The target is a DUF6129 domain-containing protein from Hyphomicrobiales.

Target sequence: MTVNSNDLAEIGKELTAAGVDGALFATLRGRFPHLSWTRCDASDVVEEPFQTIGGFDLHLIDTRDHCVHIVSDPEHATGIILATRSATA

Starting antibody Fv, numbered sequentially along each chain: VH: QVQLVESGGGVVQPGRSLRLSCAASGFTLSKHSMHWVRQAPGKGLEWVAVIFWFQNRTYSVDSVKGRFTISRDNSKNTLFLQMNSLRAEDTAVYYCAKKFSDEDYVYSGLVWGQGTTVTVSS VL: QSVLTQPPSVSAAPGQKVTISCSGSSSNIGAYNVSWYQQLPGTAPKLLIYDNNSRLSGIPDRFSGSKSGTSTTLGITGLQTGDEADYYCGTSIEIEKRYVFGGGTKLTVL

In silico complex, binder last:
């Protein structure tokens, strides 16, 4: 299953509203179980993000070959990396 | 428990090659970004190279580009630094380092091995 | 010159407080989380502080980190002679997809 525009809009709303990192990730994983989810510090992903929202860089990934590939097209994305930007930014 | 053990250092003449190894235990090396950092005698820390956890992307400091190659063998859980065309200024202790992490998150800091010493002299 | 600027040395008496500054720019400290490392003489560096102000497990709470804008500070209270070491700040750098360290600060406890 790939990312669709409704999923991106819903995810964007949650990231904009978020005040709690741990609860946010669990919530997103529970609401979008069809997507693979990974999180890390933003320094761990060098590609330009698909979108930056709130305190996060959002990257689209394709994991269908059991490896992580950063992709730019939601139609090819099976998952998301949430990369935390600086805690003070 | 995360452990990083460097090896392969030694005394070599300028222009020669060495390959450093870093044996990792307590985690799966291929799932983590890995770094080499060096420290010349009496000097500070200098970042050398990184291999990222995805797509094997690598970056290195300008002074070693074209001479040093970072790589890994995931079946042996081992990181490498191939050092060619060695120069006197490459003399340093070389550290293997891993981004600090738990099961769910990778943090900003580096966790270090013990280091292996490379001396380049005639 | 180091991309991240630290004072070359600081000193204080046992029991006192010291701070070690680290100044950078919007492309490094301003964009990424910062870490602090302790290097005791003859040993490998050890992670003290990650994500600006979080202590690694086992690090005493007299060590603290903070970050404001493009600067970060390591604070050490209740100084002990065993704290005598070199201290480094480190962070990522946005433009070159790499990691950088400050030049290091030698702490002397007198």
């Amino acid at each position: 299953m790939t990312v669709n525009s409704n999923d991106l809009a819903e995810i964007g709303k949650e990231l904009t509203a978020a005040g709690v990192d741990g609860a946010l990730f669990a919530t997103l994983r529970g609401r979008f179980p069809h997507l693979s989810w990974t999180r890390c510090d933003a320094s761990d992903v060098v590609e330009e993000p698909f979108q930056t929202i709130g305190g996060f860089d959002l990257h689209l990934i394709d994991t269908r070959d059991h490896c992580v590939h950063i992709v730019s097209d939601p139609e090819h994305a099976t998952g998301i990396i949430l990369a935390t930007r600086s805690a003070t930014a | 428990q995360v452990q990083l053990v460097e090896s392969g250092g030694g005394v070599v003449q300028p222009g020669r090659s060495l390959r450093l190894s870093c044996a990792a235990s307590g985690f799966t090396l291929s799932k983590h970004s890995m770094h080499w950092v060096r420290q010349a005698p009496g000097k500070g820390l200098e970042w050398v190279a990184v291999i990222f956890w995805f797509q094997n992307r690598t970056y290195s400091v300008d002074s070693v580009k074209g001479r040093f190659t970072i790589s890994r063998d995931n079946s042996k859980n081992t990181l490498f630094l191939q050092m060619n065309s060695l120069r006197a200024e490459d003399t340093a202790v070389y550290y293997c380092a891993k981004k600090f992490s738990d099961e769910d998150y990778v943090y900003s800091g580096l966790v270090w091995g013990q280091g292996t010493t490379v001396t380049v002299s005639s | 010159q180091s991309v991240l600027t630290q004072p070359p040395s600081v000193s204080a008496a046992p029991g006192q407080k010291v701070t070690i500054s680290c100044s950078g720019s919007s492309s490094n400290i301003g964009a990424y989380n910062v870490s602090w490392y302790q290097q005791l003489p003859g040993t490998a560096p050890k992670l003290l502080i990650y994500d600006n102000n979080s202590r690694l497990s086992g690090i005493p709470d007299r060590f603290s980190g903070s970050k404001s804008g493009t600067s970060t500070t390591l604070g050490i209270t209740g100084l002990q002679t065993g704290d005598e070491a070199d201290y480094y700040c480190g962070t990522s750098i946005e433009i070159e997809k790499r990691y950088v360290f400050g030049g290091g600060t030698k702490l002397t406890v007198l």

All structures and binding outcomes here were predicted by computation, and none was measured.

## Variant 1: heavy-chain Y105E

Y105 in CDR-H3 lay against target R39 and C40, with hydrogen bonds to the C40 backbone and to T84. The glutamate variant ranked far worse, so the starting design remained the baseline. No reliable bound arrangement emerged. An acid might look like a good partner for R39, but it probably could not replace the packing and reach of the tyrosine ring.

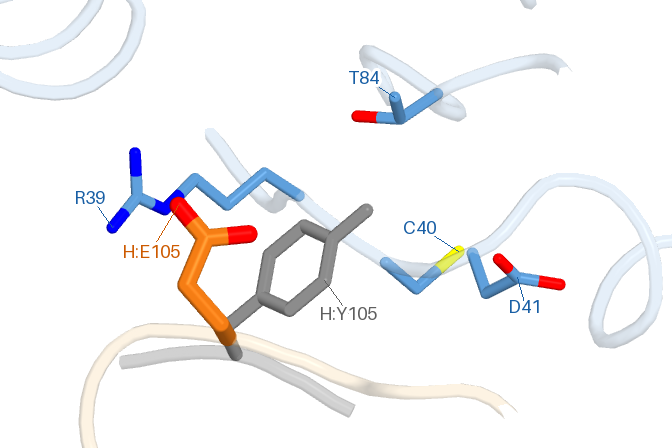
Heavy-chain Y105E is laid onto the earlier pose near target R39, C40, D41 and T84, with the old side chain gray, the new one orange and target residues blue. These views use one predicted model apiece and draw its polar contacts as dashes; some don't hold up in repeat predictions, and the text doesn't count them.

## Variant 2: heavy-chain S108E/light-chain Y32L

Heavy-chain S108 in CDR-H3 grazed target D41, while light-chain Y32 in CDR-L1 covered target A42 and S43. The pair was predicted to bind far worse and was dropped. The antibody could not be placed with confidence. Repulsion from D41 and the loss of a flat ring against the helix were both plausible causes, but neither mutation was tried alone.

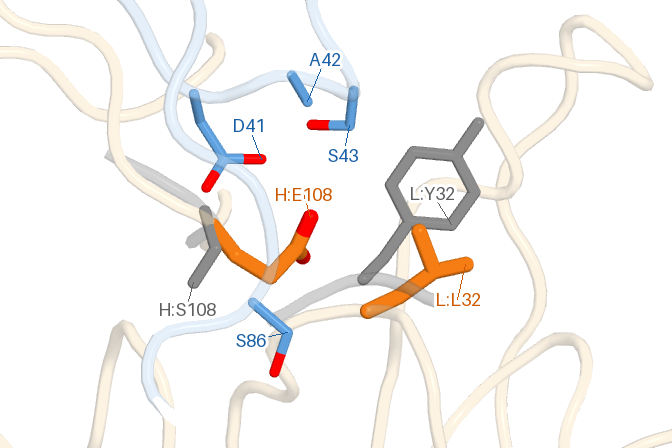
Heavy-chain S108E/light-chain Y32L is laid onto the earlier pose beside target D41, A42, S43 and S86.

## Variant 3: heavy-chain F52Y

F52 in CDR-H2 rested on target D44 and V46. Tyrosine came out ahead in the prediction and entered the baseline. It kept both contacts, and light-chain N33 gained a backbone-to-backbone hydrogen bond with target R85. The added hydroxyl may have suited the polar surroundings of D44, although it showed no hydrogen bond of its own.

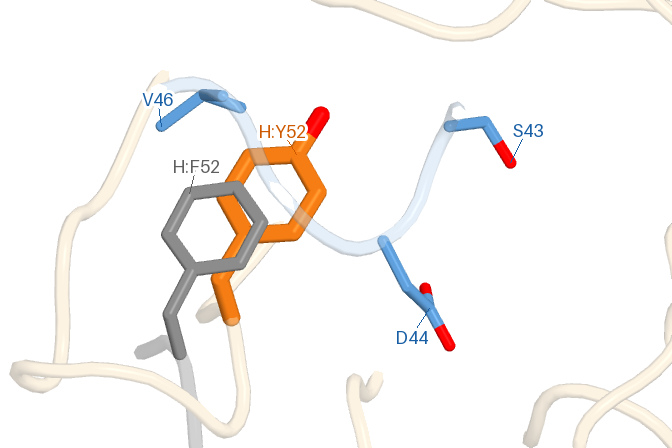
Heavy-chain F52Y is shown with target S43, D44 and V46.

## Variant 4: heavy-chain D102Y

D102 in CDR-H3 had no lasting contact with the target. The mutation was expected to enhance affinity and was kept.

Tyrosine found no steady partner either. Nearby, heavy-chain Y105 picked up packing against target F25 while losing its contacts with C40 and T84, so those particular interactions appeared dispensable. Removing a negative charge may have helped against an acidic site, but the contacts did not clearly explain the gain.

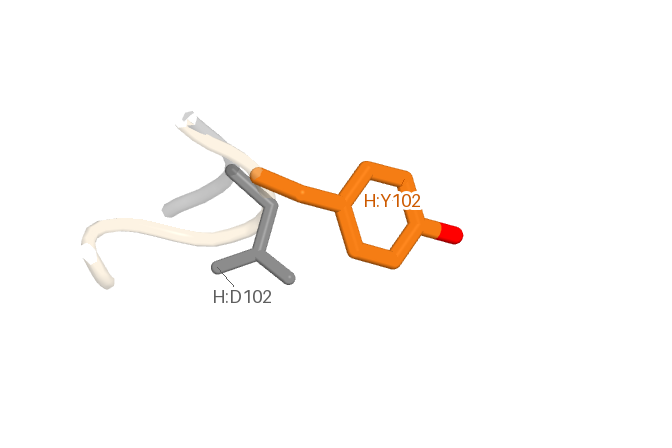
Heavy-chain D102Y is shown with no target residue close enough to draw.

## Variant 5: heavy-chain Y107R/light-chain I95S

Heavy-chain Y107 in CDR-H3 only brushed target D41, and light-chain I95 in CDR-L3 made no consistent contact. This variant ranked better, and both mutations were carried forward.

Neither new residue engaged the target more than the old one had. Elsewhere in the heavy chain, W53 and Y105 gained hydrogen bonds to target D44 and R39, respectively, and V106 packed against D44. Heavy-chain Y105 left target F25, heavy-chain K99 lost a salt bridge to D41, and light-chain K67 lost its bond to S86. Extra positive charge near D41 could have helped, but the two mutations could not be credited separately.

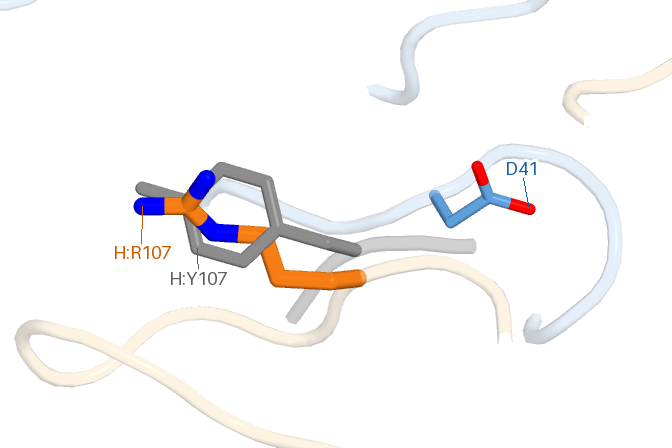
Heavy-chain Y107R is shown beside target D41.

## Variant 6: heavy-chain S33N

S33 in CDR-H1 formed a hydrogen bond with target D44. Asparagine fell far behind the baseline in the prediction, and serine stayed. The model gave no dependable pose. Since asparagine can also donate hydrogen bonds, its greater size or different geometry was the likelier problem.

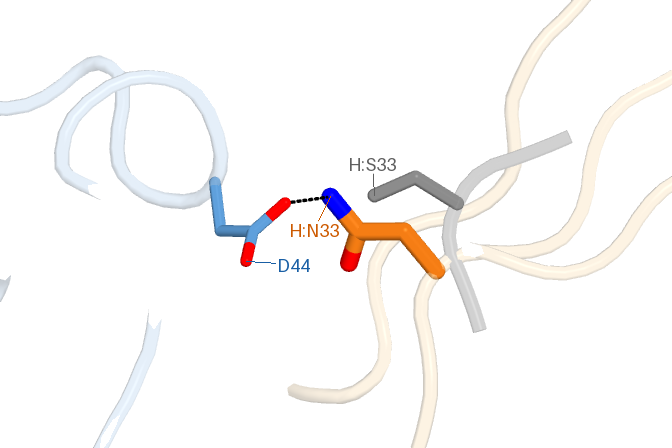
Heavy-chain S33N is shown beside target D44.

## Variant 7: heavy-chain W53K

W53 in CDR-H2 packed against target D44 and I81 and hydrogen-bonded to the side chain and backbone of D44. Lysine ranked about level with the baseline and was not adopted. It made only glancing contact with D44. Heavy-chain F54 also lost its packing on target E47 and I70, and heavy-chain Y105 its bond to R39. General attraction to the acidic surface may have offset these losses.

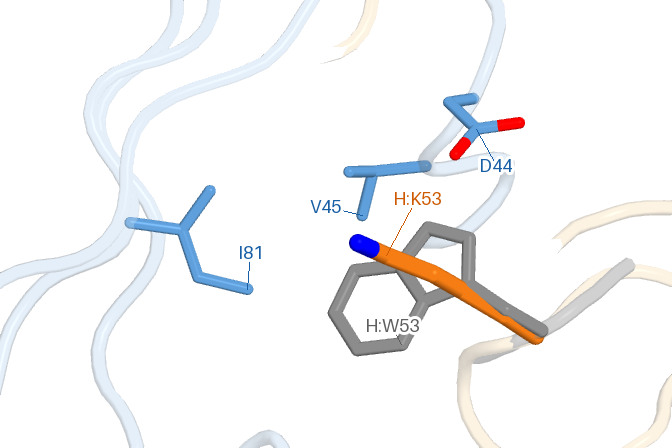
Heavy-chain W53K is shown with target D44, V45 and I81.

## Variant 8: heavy-chain V106D

V106 in CDR-H3 sat against target C40 and D44, and its backbone hydrogen-bonded to that of D41. The aspartate variant was predicted to bind better and became the baseline.

The backbone bond survived, but the packing was gone and the new acid lay close to target D44, which would normally be unfavorable. Heavy-chain K99, however, regained its salt bridge to D41 and packed against D44. Heavy-chain W53 traded its D44 hydrogen bonds for packing on C40, and light-chain N33 lost its bond to D41. One possible reading is that the aspartate helped position K99 among the target's acids.

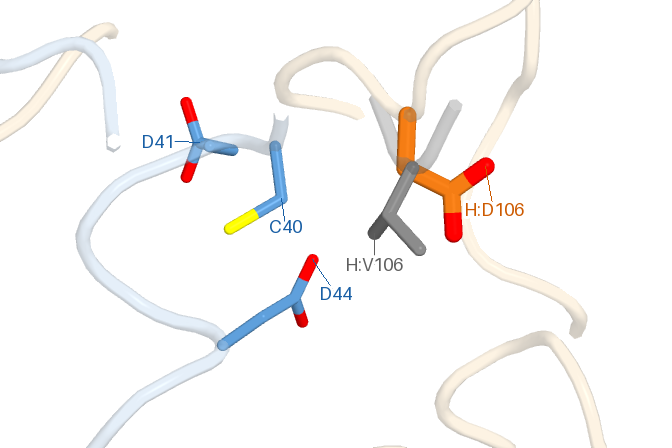
Heavy-chain V106D is shown with target C40, D41 and D44.

## Variant 9: heavy-chain S33N on the V106D baseline

In the updated baseline, S33 still hydrogen-bonded to target D44. Asparagine ranked far worse here too and was discarded.

This time there was a pose, in which it merely skimmed target S43 and D44 without the hydrogen bond. CDR-H2 contacts shifted as well. Heavy-chain Y52 and W53 gained bonds to the target backbone, while heavy-chain W53, F54 and Q55 lost contacts with target C40, I81 and V68, respectively. The larger residue seemed to disturb how the neighboring loop sat.

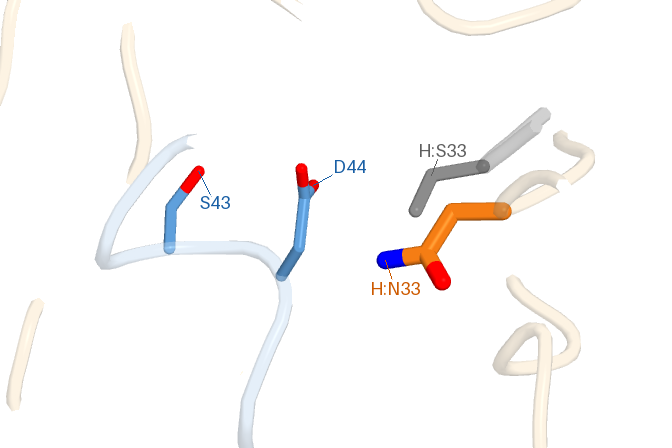
Heavy-chain S33N is shown with target S43 and D44.

## Variant 10: heavy-chain E103D

E103 in CDR-H3 had no stable partner on the target. Shortening it left predicted binding essentially unchanged, and the baseline stood. Aspartate also made no lasting contact, and light-chain N33 lost its packing on target S86. With the charge preserved at an unengaged position, there was probably little to gain or lose.

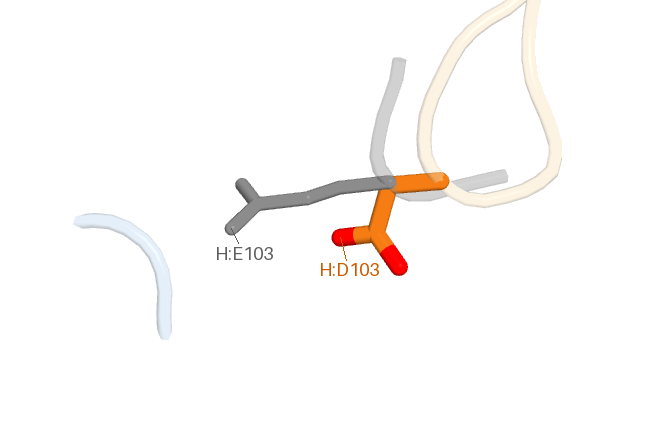
Heavy-chain E103D is shown with no target residue within drawing range.

## Variant 11: heavy-chain S33N/light-chain N53S

Heavy-chain S33 held its hydrogen bond to target D44, whereas light-chain N53 in CDR-L2 had no persistent contact. The combination was expected to reduce affinity and was not kept.

Heavy-chain N33 now both bonded to and packed against D44, and light-chain S53 remained unengaged. Yet the same CDR-H2 contacts disappeared as in variant 9, suggesting that a bond to D44 was not enough while that loop was disturbed. The penalty was milder than for S33N alone, though the contacts did not reveal how N53S might have softened it.

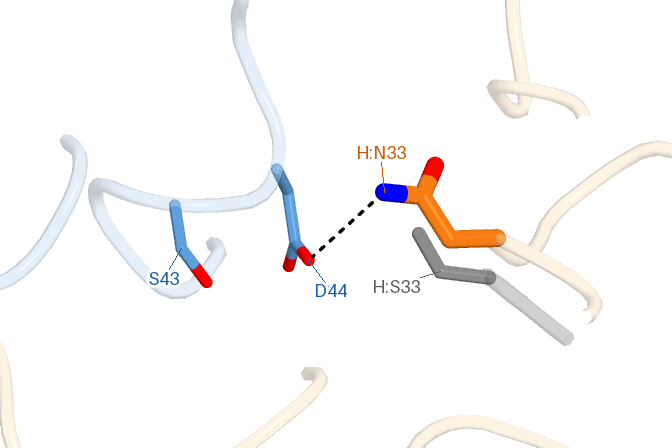
Heavy-chain S33N is shown next to target S43 and D44.

## Variant 12: heavy-chain S33R

This mutation put arginine in place of the serine bonded to target D44. It came out far behind in the prediction, leaving the baseline as it was. No convincing complex was modelled. A salt bridge was possible in principle, but as with asparagine, the position apparently had too little room.

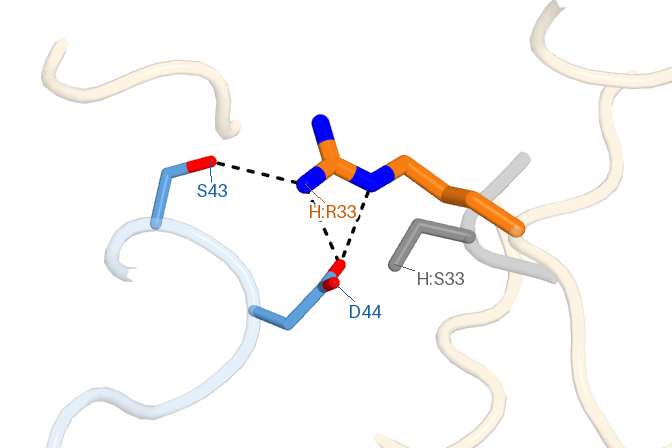
Heavy-chain S33R is shown with target S43 and D44.

## Variant 13: heavy-chain R57K

R57 in CDR-H2 leaned on target V46 and formed a salt bridge with E47. Lysine ranked about the same, so arginine stayed. The new residue kept the salt bridge and packed against E47 instead of V46, suggesting that either cation could serve.

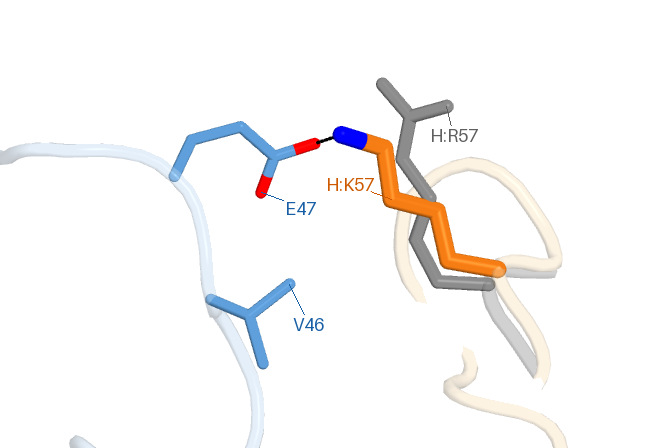
Heavy-chain R57K is shown with target V46 and E47.

## Variant 14: heavy-chain D104E

D104 in CDR-H3 had bonded through its backbone to target R39 in the starting design, but had no regular contact in the baseline. Glutamate made no appreciable difference to predicted affinity and was not retained. It also found no partner, so the extra length at equal charge presumably mattered little.

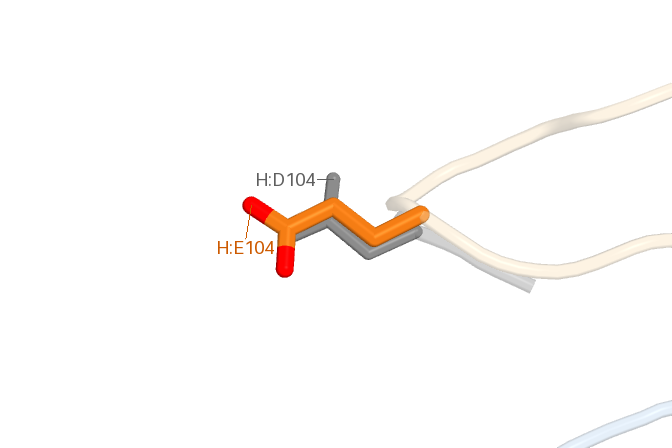
Heavy-chain D104E is shown with no target residue near enough to include.

## Variant 15: heavy-chain R57Y

Here tyrosine replaced the arginine that touched target V46 and paired with E47. The variant was predicted to bind about as well as the baseline, which was kept.

Tyrosine packed against both residues and hydrogen-bonded to E47. Light-chain N33 gained a backbone bond with target R85, while heavy-chain Y59 lost its packing on V46 and light-chain K67 its bond to S86. Ring packing and a neutral hydrogen bond apparently could stand in for the salt bridge.

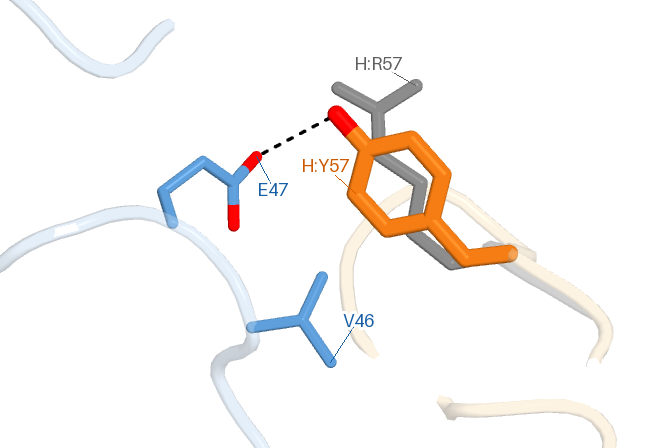
Heavy-chain R57Y is shown with target V46 and E47.

## The final design and what the predictions favor

The best design was variant 8, carrying heavy-chain F52Y/D102Y/V106D/Y107R and light-chain I95S. It ranked far better than the start, and its interface was predicted with confidence.

Final sequence: VH: QVQLVESGGGVVQPGRSLRLSCAASGFTLSKHSMHWVRQAPGKGLEWVAVIYWFQNRTYSVDSVKGRFTISRDNSKNTLFLQMNSLRAEDTAVYYCAKKFSYEDYDRSGLVWGQGTTVTVSS VL: QSVLTQPPSVSAAPGQKVTISCSGSSSNIGAYNVSWYQQLPGTAPKLLIYDNNSRLSGIPDRFSGSKSGTSTTLGITGLQTGDEADYYCGTSIESEKRYVFGGGTKLTVL

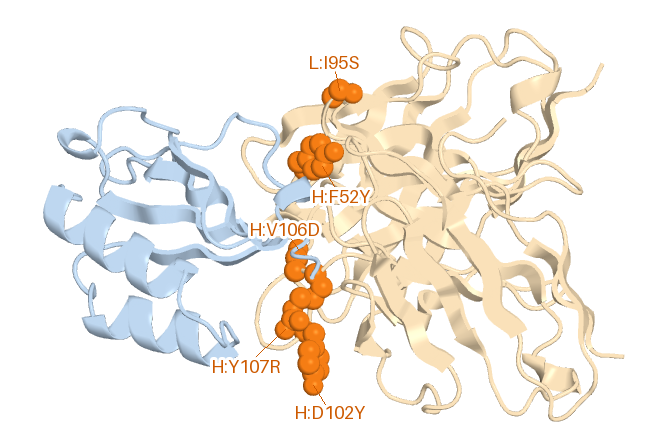
The whole final complex is shown with the target pale blue, the binder pale orange and the side chains that differ from the start as orange spheres.

The predictions favor a binder built around the target's acidic stretch from D41 to E47. In the final model, target D44 was held by a small hydrogen-bond donor, heavy-chain S33, and by a cation, heavy-chain K99, which also paired with D41. Heavy-chain position 106 bonded to D41 through its backbone, with aspartate preferred over valine despite the nearby like charge.

Around this polar center, the modelled interface relied on aromatic rings. Heavy-chain Y52 and Y59 covered target V46, heavy-chain F54 met the hydrophobic patch of V45, I61, V68, I70 and I81, and heavy-chain Y105 lay on R39 and C40. Light-chain Y32 covered target A42 and S43, and light-chain E94 added a salt bridge to R85. There was more freedom at heavy-chain position 57, where arginine, lysine and tyrosine all engaged target E47. Heavy-chain 53 tolerated lysine, and 103 and 104 took either acid.

The predictions argue against enlarging heavy-chain S33, replacing heavy-chain Y105 with glutamate, or combining heavy-chain S108E with light-chain Y32L. At heavy-chain 33 and 105, a charge opposite to that of the nearby target residue was no substitute for the original side chain, probably because size and shape mattered more.